# Mutating a minibinder against PTS sugar transporter subunit IIA

The target is PTS sugar transporter subunit IIA from Atopobiaceae.

Target sequence: MGTPYILLMTHGHAGEALISSSEMIVGHEEKLSALSLDPGASVESLAKKASHLLEIVGGPALVLVDVFGGTPANVAMMLSKSHEVRCVSGLNLGMLLEVLMMRGSSDDLSLRDLQRIAQSAGSAACRSFTYDDYEGR

Starting binder sequence: SIIEGFEATLRDAERVLARLEAEGNPKFADIIFDLRVIVGFFRKGIKLLKEKQPDASPEEKEIKRTDLIGLLLAKKEEFEDVLREIAQ

Structure prediction before any mutation:
């Protein structure tokens, strides 16, 4: 399998900001972009942009979205019916970083494997901590 | 050095992974997946730590180094958890 494309779809420009943040750590990455659901934009407009991008990509893509059940997630689910796409919600920087670090690490990683990696990394990135936790160790 | 420490951890992870893959016990399938992720993450993280940043300011270099070390230390913690799970 070739290196999967990574598409971020978020309310507003959070995906673009996360790409910029990731570049601070892993540098510029190819096959990575964001689509924004702007105020006043239609669900149909987002879906058309995403479908057009995936037609150009012509191969496997992992779609990372912000909230589960939100408009970007619903568009991503519809795309997975007609494209080689798998989806993960709850996008955060930890999820994105691990996906970028892992997607080129082996030709044996399937899109399903990368989806599992993204979900696990996103969950692991969400940790509570405070000074008192370190004192009580 | 810190990089040498991560390289040692990577070699340990590679040895454990190879052993479990050779054994072929299906009860370790999820552990083997986790170890493959750990190995790949360490390889990439160490590579990034070694990359030159000729256009970066000293401050930018230190931030990237600090962040990569933090990510690798968190992944080392995951490896240690996997080792404890194997020992059970």
């Amino acid at each position: 399998m070739g290196t999967p494309y990574i598409l971020l779809m978020t309310h507003g420009h959070a995906g673009e900001a996360l790409i910029s943040s990731s570049e601070m750590i892993v540098g510029h990455e190819e096959k990575l972009s964001a689509l924004s659901l702007d105020p006043g934009a239609s669900v149909e407009s987002l879906a058309k942009k995403a479908s057009h991008l995936l037609e150009i990509v012509g191969g496997p893509a992992l779609v990372l979205v912000d909230v589960f059940g939100g408009t970007p997630a619903n568009v991503a689910m519809m795309l997975s019916k007609s494209h080689e796409v798998r989806c993960v919600s709850g996008l955060n920087l930890g999820m994105l970083l691990e996906v970028l670090m892992m997607r080129g690490s082996s030709d044996d990683l399937s899109l399903r494997d990368l989806q599992r990696i993204a979900q696990s990394a996103g969950s692991a990135a969400c940790r509570s901590f405070t000074y008192d936790d370190y004192e009580g160790r | 050095s810190i990089i040498e420490g991560f390289e040692a951890t990577l070699r340990d992870a590679e040895r454990v992974l190879a052993r479990l893959e050779a054994e072929g016990n299906p009860k370790f399938a999820d552990i083997i997946f986790d170890l493959r992720v750990i190995v790949g993450f360490f390889r990439k993280g160490i590579k990034l730590l070694k990359e030159k940043q000729p256009d970066a300011s000293p401050e930018e270099k230190e931030i990237k180094r600090t962040d990569l070390i933090g990510l690798l230390l968190a992944k080392k913690e995951e490896f240690e958890d996997v080792l404890r799970e194997i020992a059970q």

All structures and effects on binding described here come from computational prediction, not laboratory measurement.

## Helix 3 away from the target

Round 1 makes the binder mutation I69V. Judged against the parent, meaning the best design so far, it brings no appreciable change in predicted binding. Neither isoleucine nor the smaller valine keeps up a contact with the target from this position on helix 3, which probably explains why the lost methyl group matters little. The starting design remains the parent.

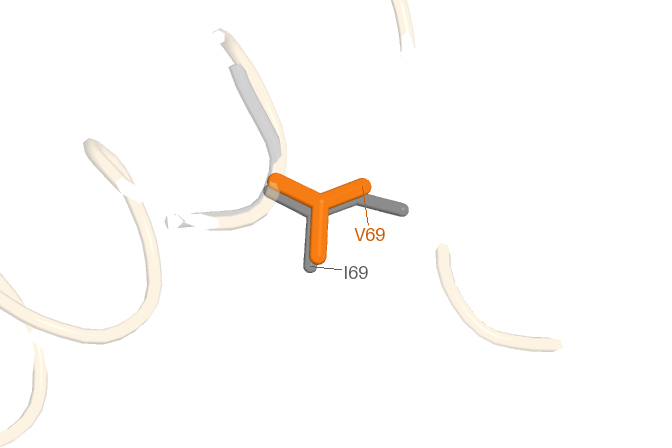
I69V, with the old side chain in gray and the new one in orange; target residues, blue in close-ups, are too distant to appear here. Throughout, dashed lines are the polar contacts of just the one model drawn; the text goes by what most predictions agree on, which may be fewer bonds.

Round 2 tries P58E, and predicted affinity comes out flat. Exchanging rigid proline for charged glutamate is a substantial chemical change, but neither residue engages the target from this part of helix 3. The parent keeps P58.

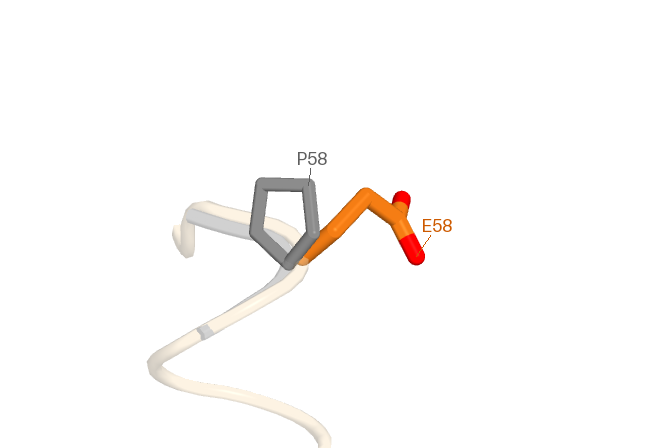
P58E, with no target residue near enough to be drawn.

## Helix 2 opposite target R116 and M101

In round 3, modeling suggests that with F33D+K44H the binder loses a great deal of affinity. In the parent, F33 lies against target D113, R116 and I117, whereas D33 only grazes R116. The salt bridge from binder D30 to R116 also disappears. Further along helix 2, H44 preserves lysine's packing against target M101, hydrogen bonds to its backbone and reaches target G104.

Replacing a broad ring with a short acid is a plausible cause of the loss, though this pair cannot separate the two effects. Neither mutation is kept.

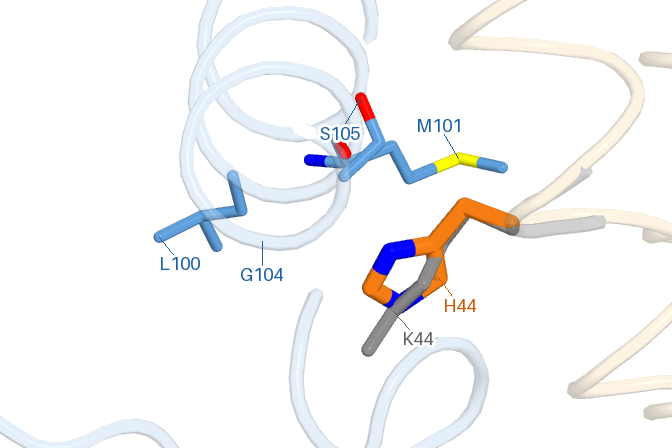
K44H beside target L100, M101, G104 and S105.

Round 4 tests F33H, and if it goes ahead, the parent is expected to be the better binder. Histidine still rests against target R116 and I117 and adds a hydrogen bond to R116, but it loses the contact with D113. Together with the previous round, this suggests that a large nonpolar face is worth more here than a polar interaction. F33 stays.

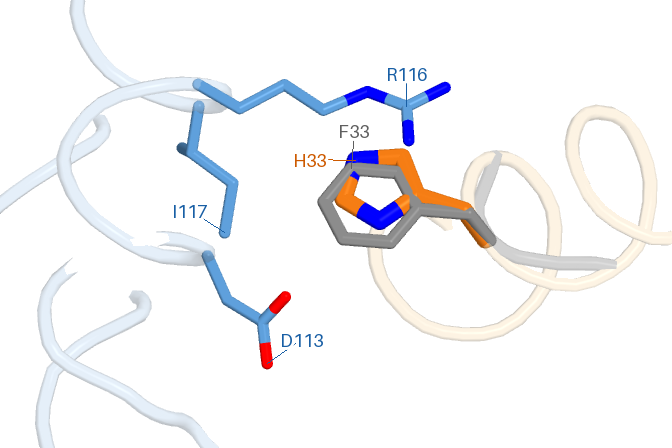
F33H beside target D113, R116 and I117.

When K44E is introduced in round 5, predicted binding holds steady. Glutamate maintains the contact with target M101 and adds G104, while binder L48 also comes to rest on M101. Since reversing the charge makes so little difference, position 44 probably meets the methionine through the hydrocarbon portion of its side chain. The parent is unchanged.

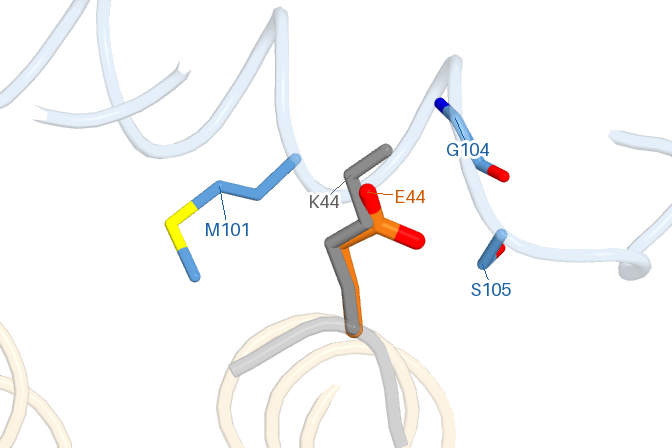
K44E near target M101, G104 and S105.

## Around target E98

Round 6 moves to helix 3. Assuming the binder acquires K75R, the complex is predicted to be far less stable. Both lysine and arginine form a salt bridge with target E98, so the contacts do not explain the loss. Arginine's larger, flat charged group may fit less well, but that is conjecture. K75 is retained, and the round shows why even conservative substitutions need checking.

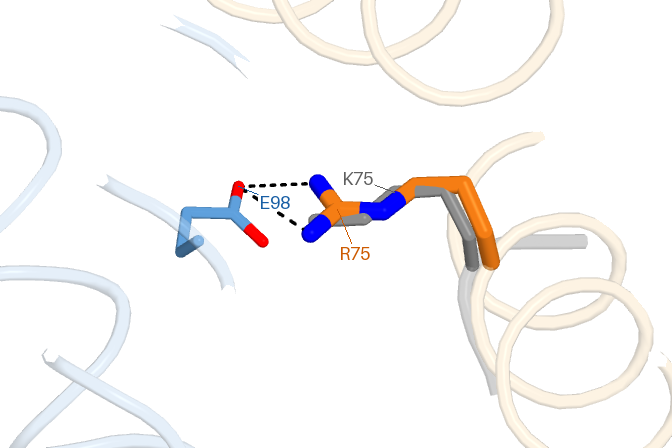
K75R opposite target E98.

Round 7 places F41H on helix 2, and compared with the parent it gives weaker predicted binding. Phenylalanine packs against target E98 and M101. Histidine stays against M101 but trades the packing on E98 for a hydrogen bond. A polar ring must give up interactions with water to enter an interface, and the new bond may not repay that cost. The mutation is dropped.

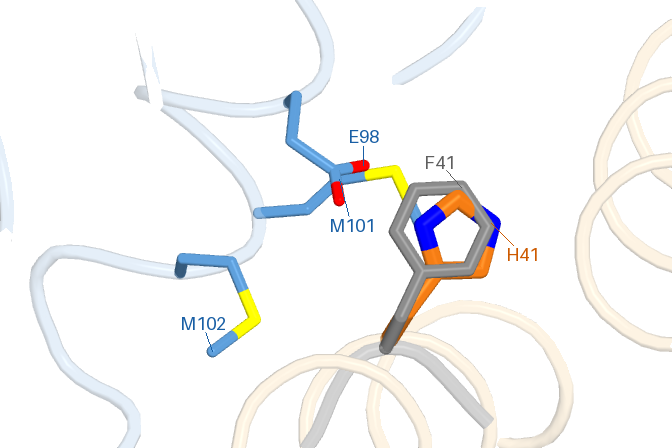
F41H among target E98, M101 and M102.

## The surface around target I25 and V26

Round 8 combines K44V+D67Y, and predicted affinity goes up. On helix 2, valine keeps lysine's contact with target M101 and adds S105. On helix 3, tyrosine keeps aspartate's contact with target I25 and extends to L97. Elsewhere, binder D34 gains a salt bridge with target R116 and binder I63 settles against target M24, while binder L48 leaves target V26.

Both mutations remove a charge from beside nonpolar target residues, which may account for the gain, but neither can be credited alone. The double mutant becomes the parent.

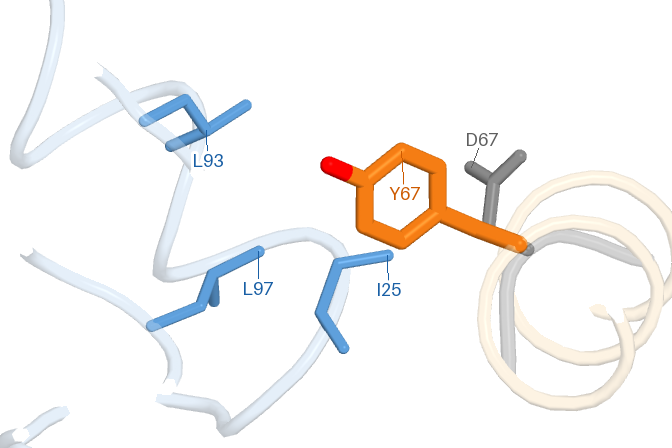
D67Y near target I25, L93 and L97.

For L48K+K75E in round 9, modeling points to a large loss of affinity. Binder L48, on helix 2, touches target M101 in this parent. Lysine instead lies against target V26, hydrogen bonds to its backbone and pairs with target E29. Meanwhile, E75 puts a negative charge beside target E98 where there was a salt bridge, and binder D34 loses its bridge to target R116.

Repulsion at position 75 would fit the sensitivity seen with K75R, although L48K may contribute too. Both mutations are discarded.

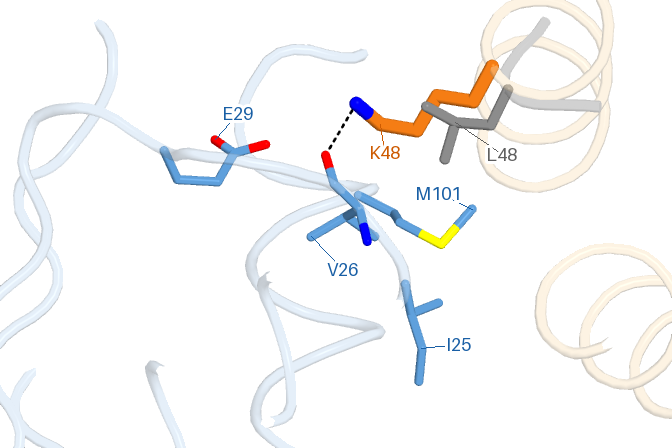
L48K with target I25, V26, E29 and M101.

Round 10 pairs D34I+L68D, and with these in place the parent is expected to be much the better binder. In the parent, D34 on helix 2 pairs with target R116, and L68 on helix 3 sits against target I25. The mutant cannot be placed reliably on the target, so its contacts are unknown. Removing a charge partner and putting an acid against a nonpolar residue could each do harm. The parent stands.

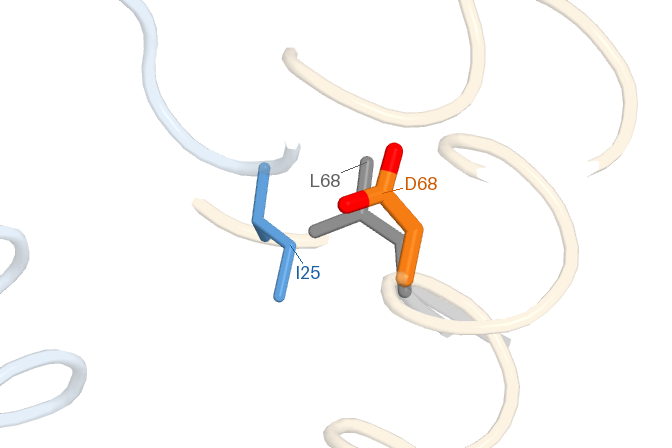
L68D next to target I25.

## The margins of the interface

With I32V introduced in round 11, computed binding stays about level. Although this helix 2 position neighbors binder F33, neither isoleucine nor valine makes a lasting contact with the target. Successive residues in a helix point about 100 degrees apart, so neighbors can have very different roles. I32 is kept.

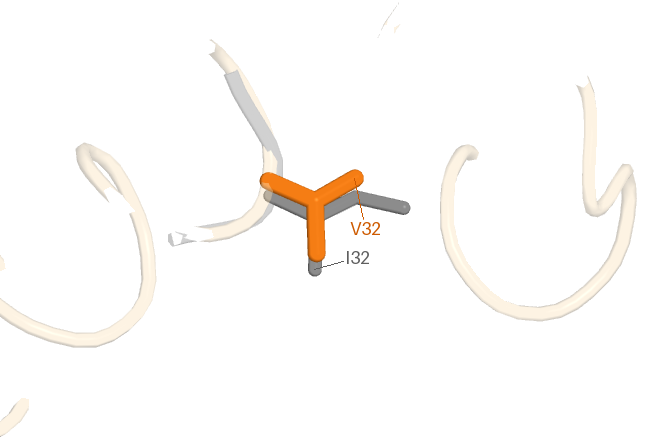
I32V, with no target residue within drawing range.

Should the binder acquire I63T, as in round 12, the modeled complex is about as stable as before. Threonine touches target M24 from helix 3, just as isoleucine does. Both side chains branch close to the backbone, and that shared shape may be enough for this contact. The mutation is not carried forward.

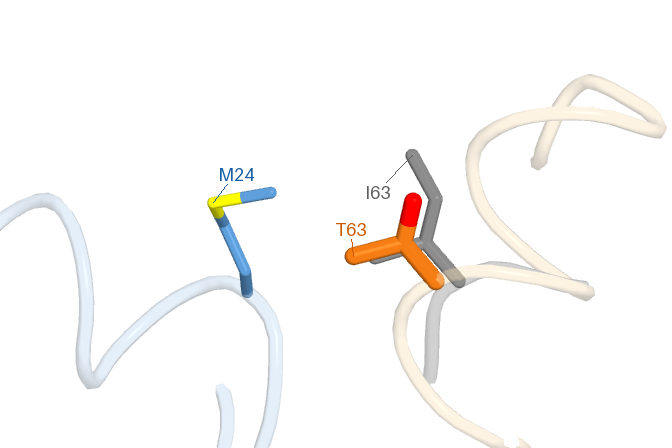
I63T beside target M24.

## Helix 2 opposite target M102, R116 and I117

Round 13 introduces V37E, which diminishes predicted binding relative to the parent. Valine nestles against target M102 and I117, both nonpolar. Glutamate still reaches them, but it also brings its negative charge close to target E98. The likely costs are repulsion between the acids and poor hydration of a charge in greasy surroundings. V37 remains.

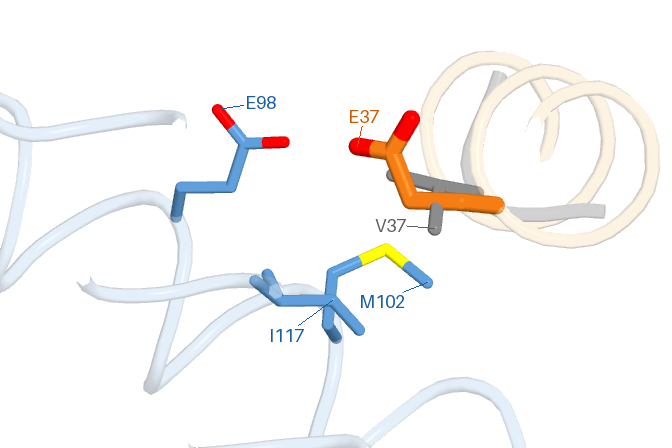
V37E among target E98, M102 and I117.

Round 14 takes D34I by itself, and predicted affinity goes down. Aspartate's salt bridge with target R116 is lost and isoleucine finds no stable contact in return, which probably explains the decline. The loss is smaller than that of D34I+L68D on the same parent, suggesting that L68D adds damage of its own in round 10. The parent keeps D34.

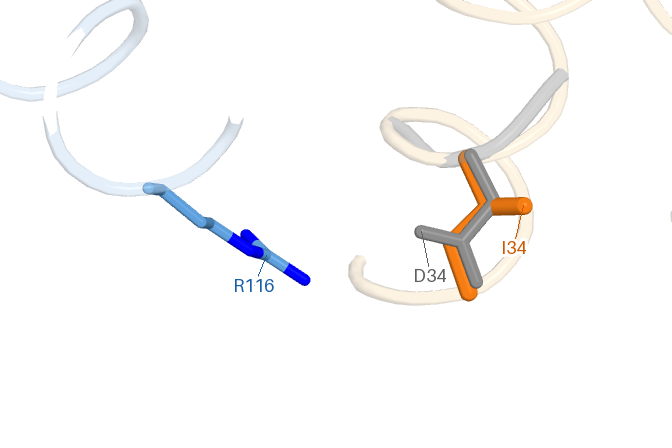
D34I near target R116.

## Along the target helix from L97 to M102

In round 15, modeling indicates that upon Y67G the binder gains affinity. Tyrosine covers target I25 and L97, while glycine, with no side chain, only brushes I25. However, binder L71, a turn further along helix 3, now packs against L97.

Glycine usually destabilizes a helix, but here removing the bulky ring may let the helix sit more favorably on the target. Tyrosine's contacts appear dispensable, even though they arrived with a predicted improvement. Y67G is carried forward alongside V44.

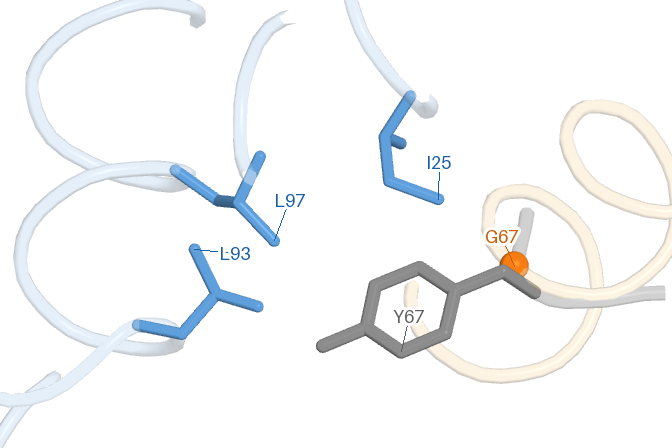
Y67G near target I25, L93 and L97.

If F41M goes ahead in round 16, the parent is predicted to be outperformed. Phenylalanine in this parent lies against target E98, M101 and M102, and methionine touches the same residues, so contacts alone do not explain the gain. One reading is that a flexible nonpolar chain follows this surface better than a rigid ring. The M41 design becomes the parent.

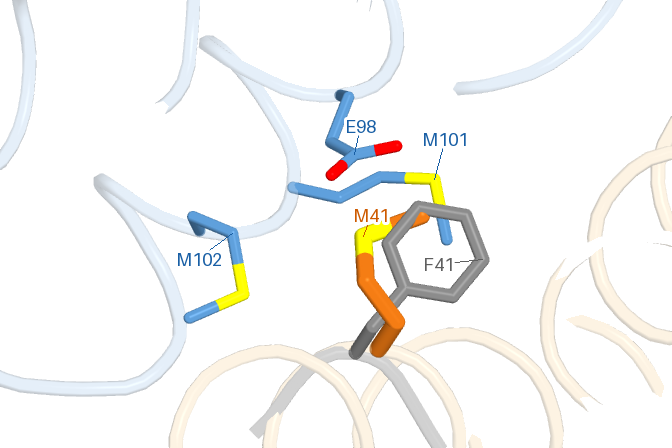
F41M against target E98, M101 and M102.

When M41Y enters the parent in round 17, predicted binding declines. Tyrosine retains methionine's contacts with target E98, M101 and M102, but binder E78 now sits near the like charge of target E98. That repulsion may contribute, as may the return of a rigid ring, this time bearing a polar hydroxyl. M41 stays.

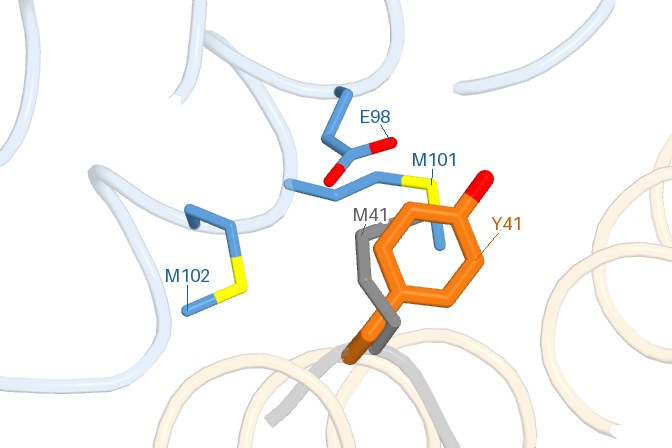
M41Y against target E98, M101 and M102.

## The whole interface

The best design carries F41M+K44V+D67G relative to the start. It is predicted to bind far better than the starting design, and its interface is modeled with confidence.

Final binder sequence: SIIEGFEATLRDAERVLARLEAEGNPKFADIIFDLRVIVGMFRVGIKLLKEKQPDASPEEKEIKRTGLIGLLLAKKEEFEDVLREIAQ

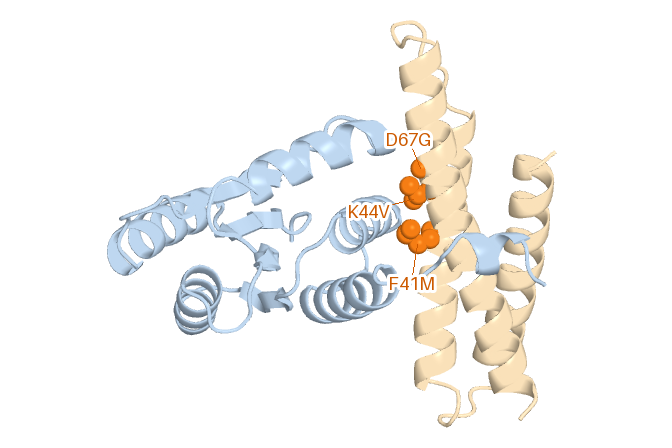
The final complex, with the target in pale blue, the binder in pale orange and the side chains that differ from the start as orange spheres.

The predictions favor a nonpolar stripe along binder helix 2. It consists of a broad ring at F33 against target D113, R116 and I117, a compact V37 against M102 and I117, and a flexible M41 against E98, M101 and M102. Binder position 44 appears more tolerant, and its valine is never tested alone. Binder L48 extends the stripe to target V26.

On helix 3, binder K64 and L68 meet target I25, and binder L71 meets target L97, with glycine preferred to tyrosine at position 67. Either isoleucine or threonine serves at position 63.

Salt bridges join binder D30 to target R116, binder K75 to target E98 and binder E77 to target R127. Of these binder positions only 75 is probed, and the predictions favor lysine specifically. They also prefer aspartate to isoleucine at 34, although its bridge to R116 is not among the final contacts.

The modeled results argue against polar replacements at binder position 33, polar rings at 41, arginine at 75, an acid at 68 and new negative charge near target E98. At 33 and 41, they favor keeping nonpolar packing over trading it for a hydrogen bond.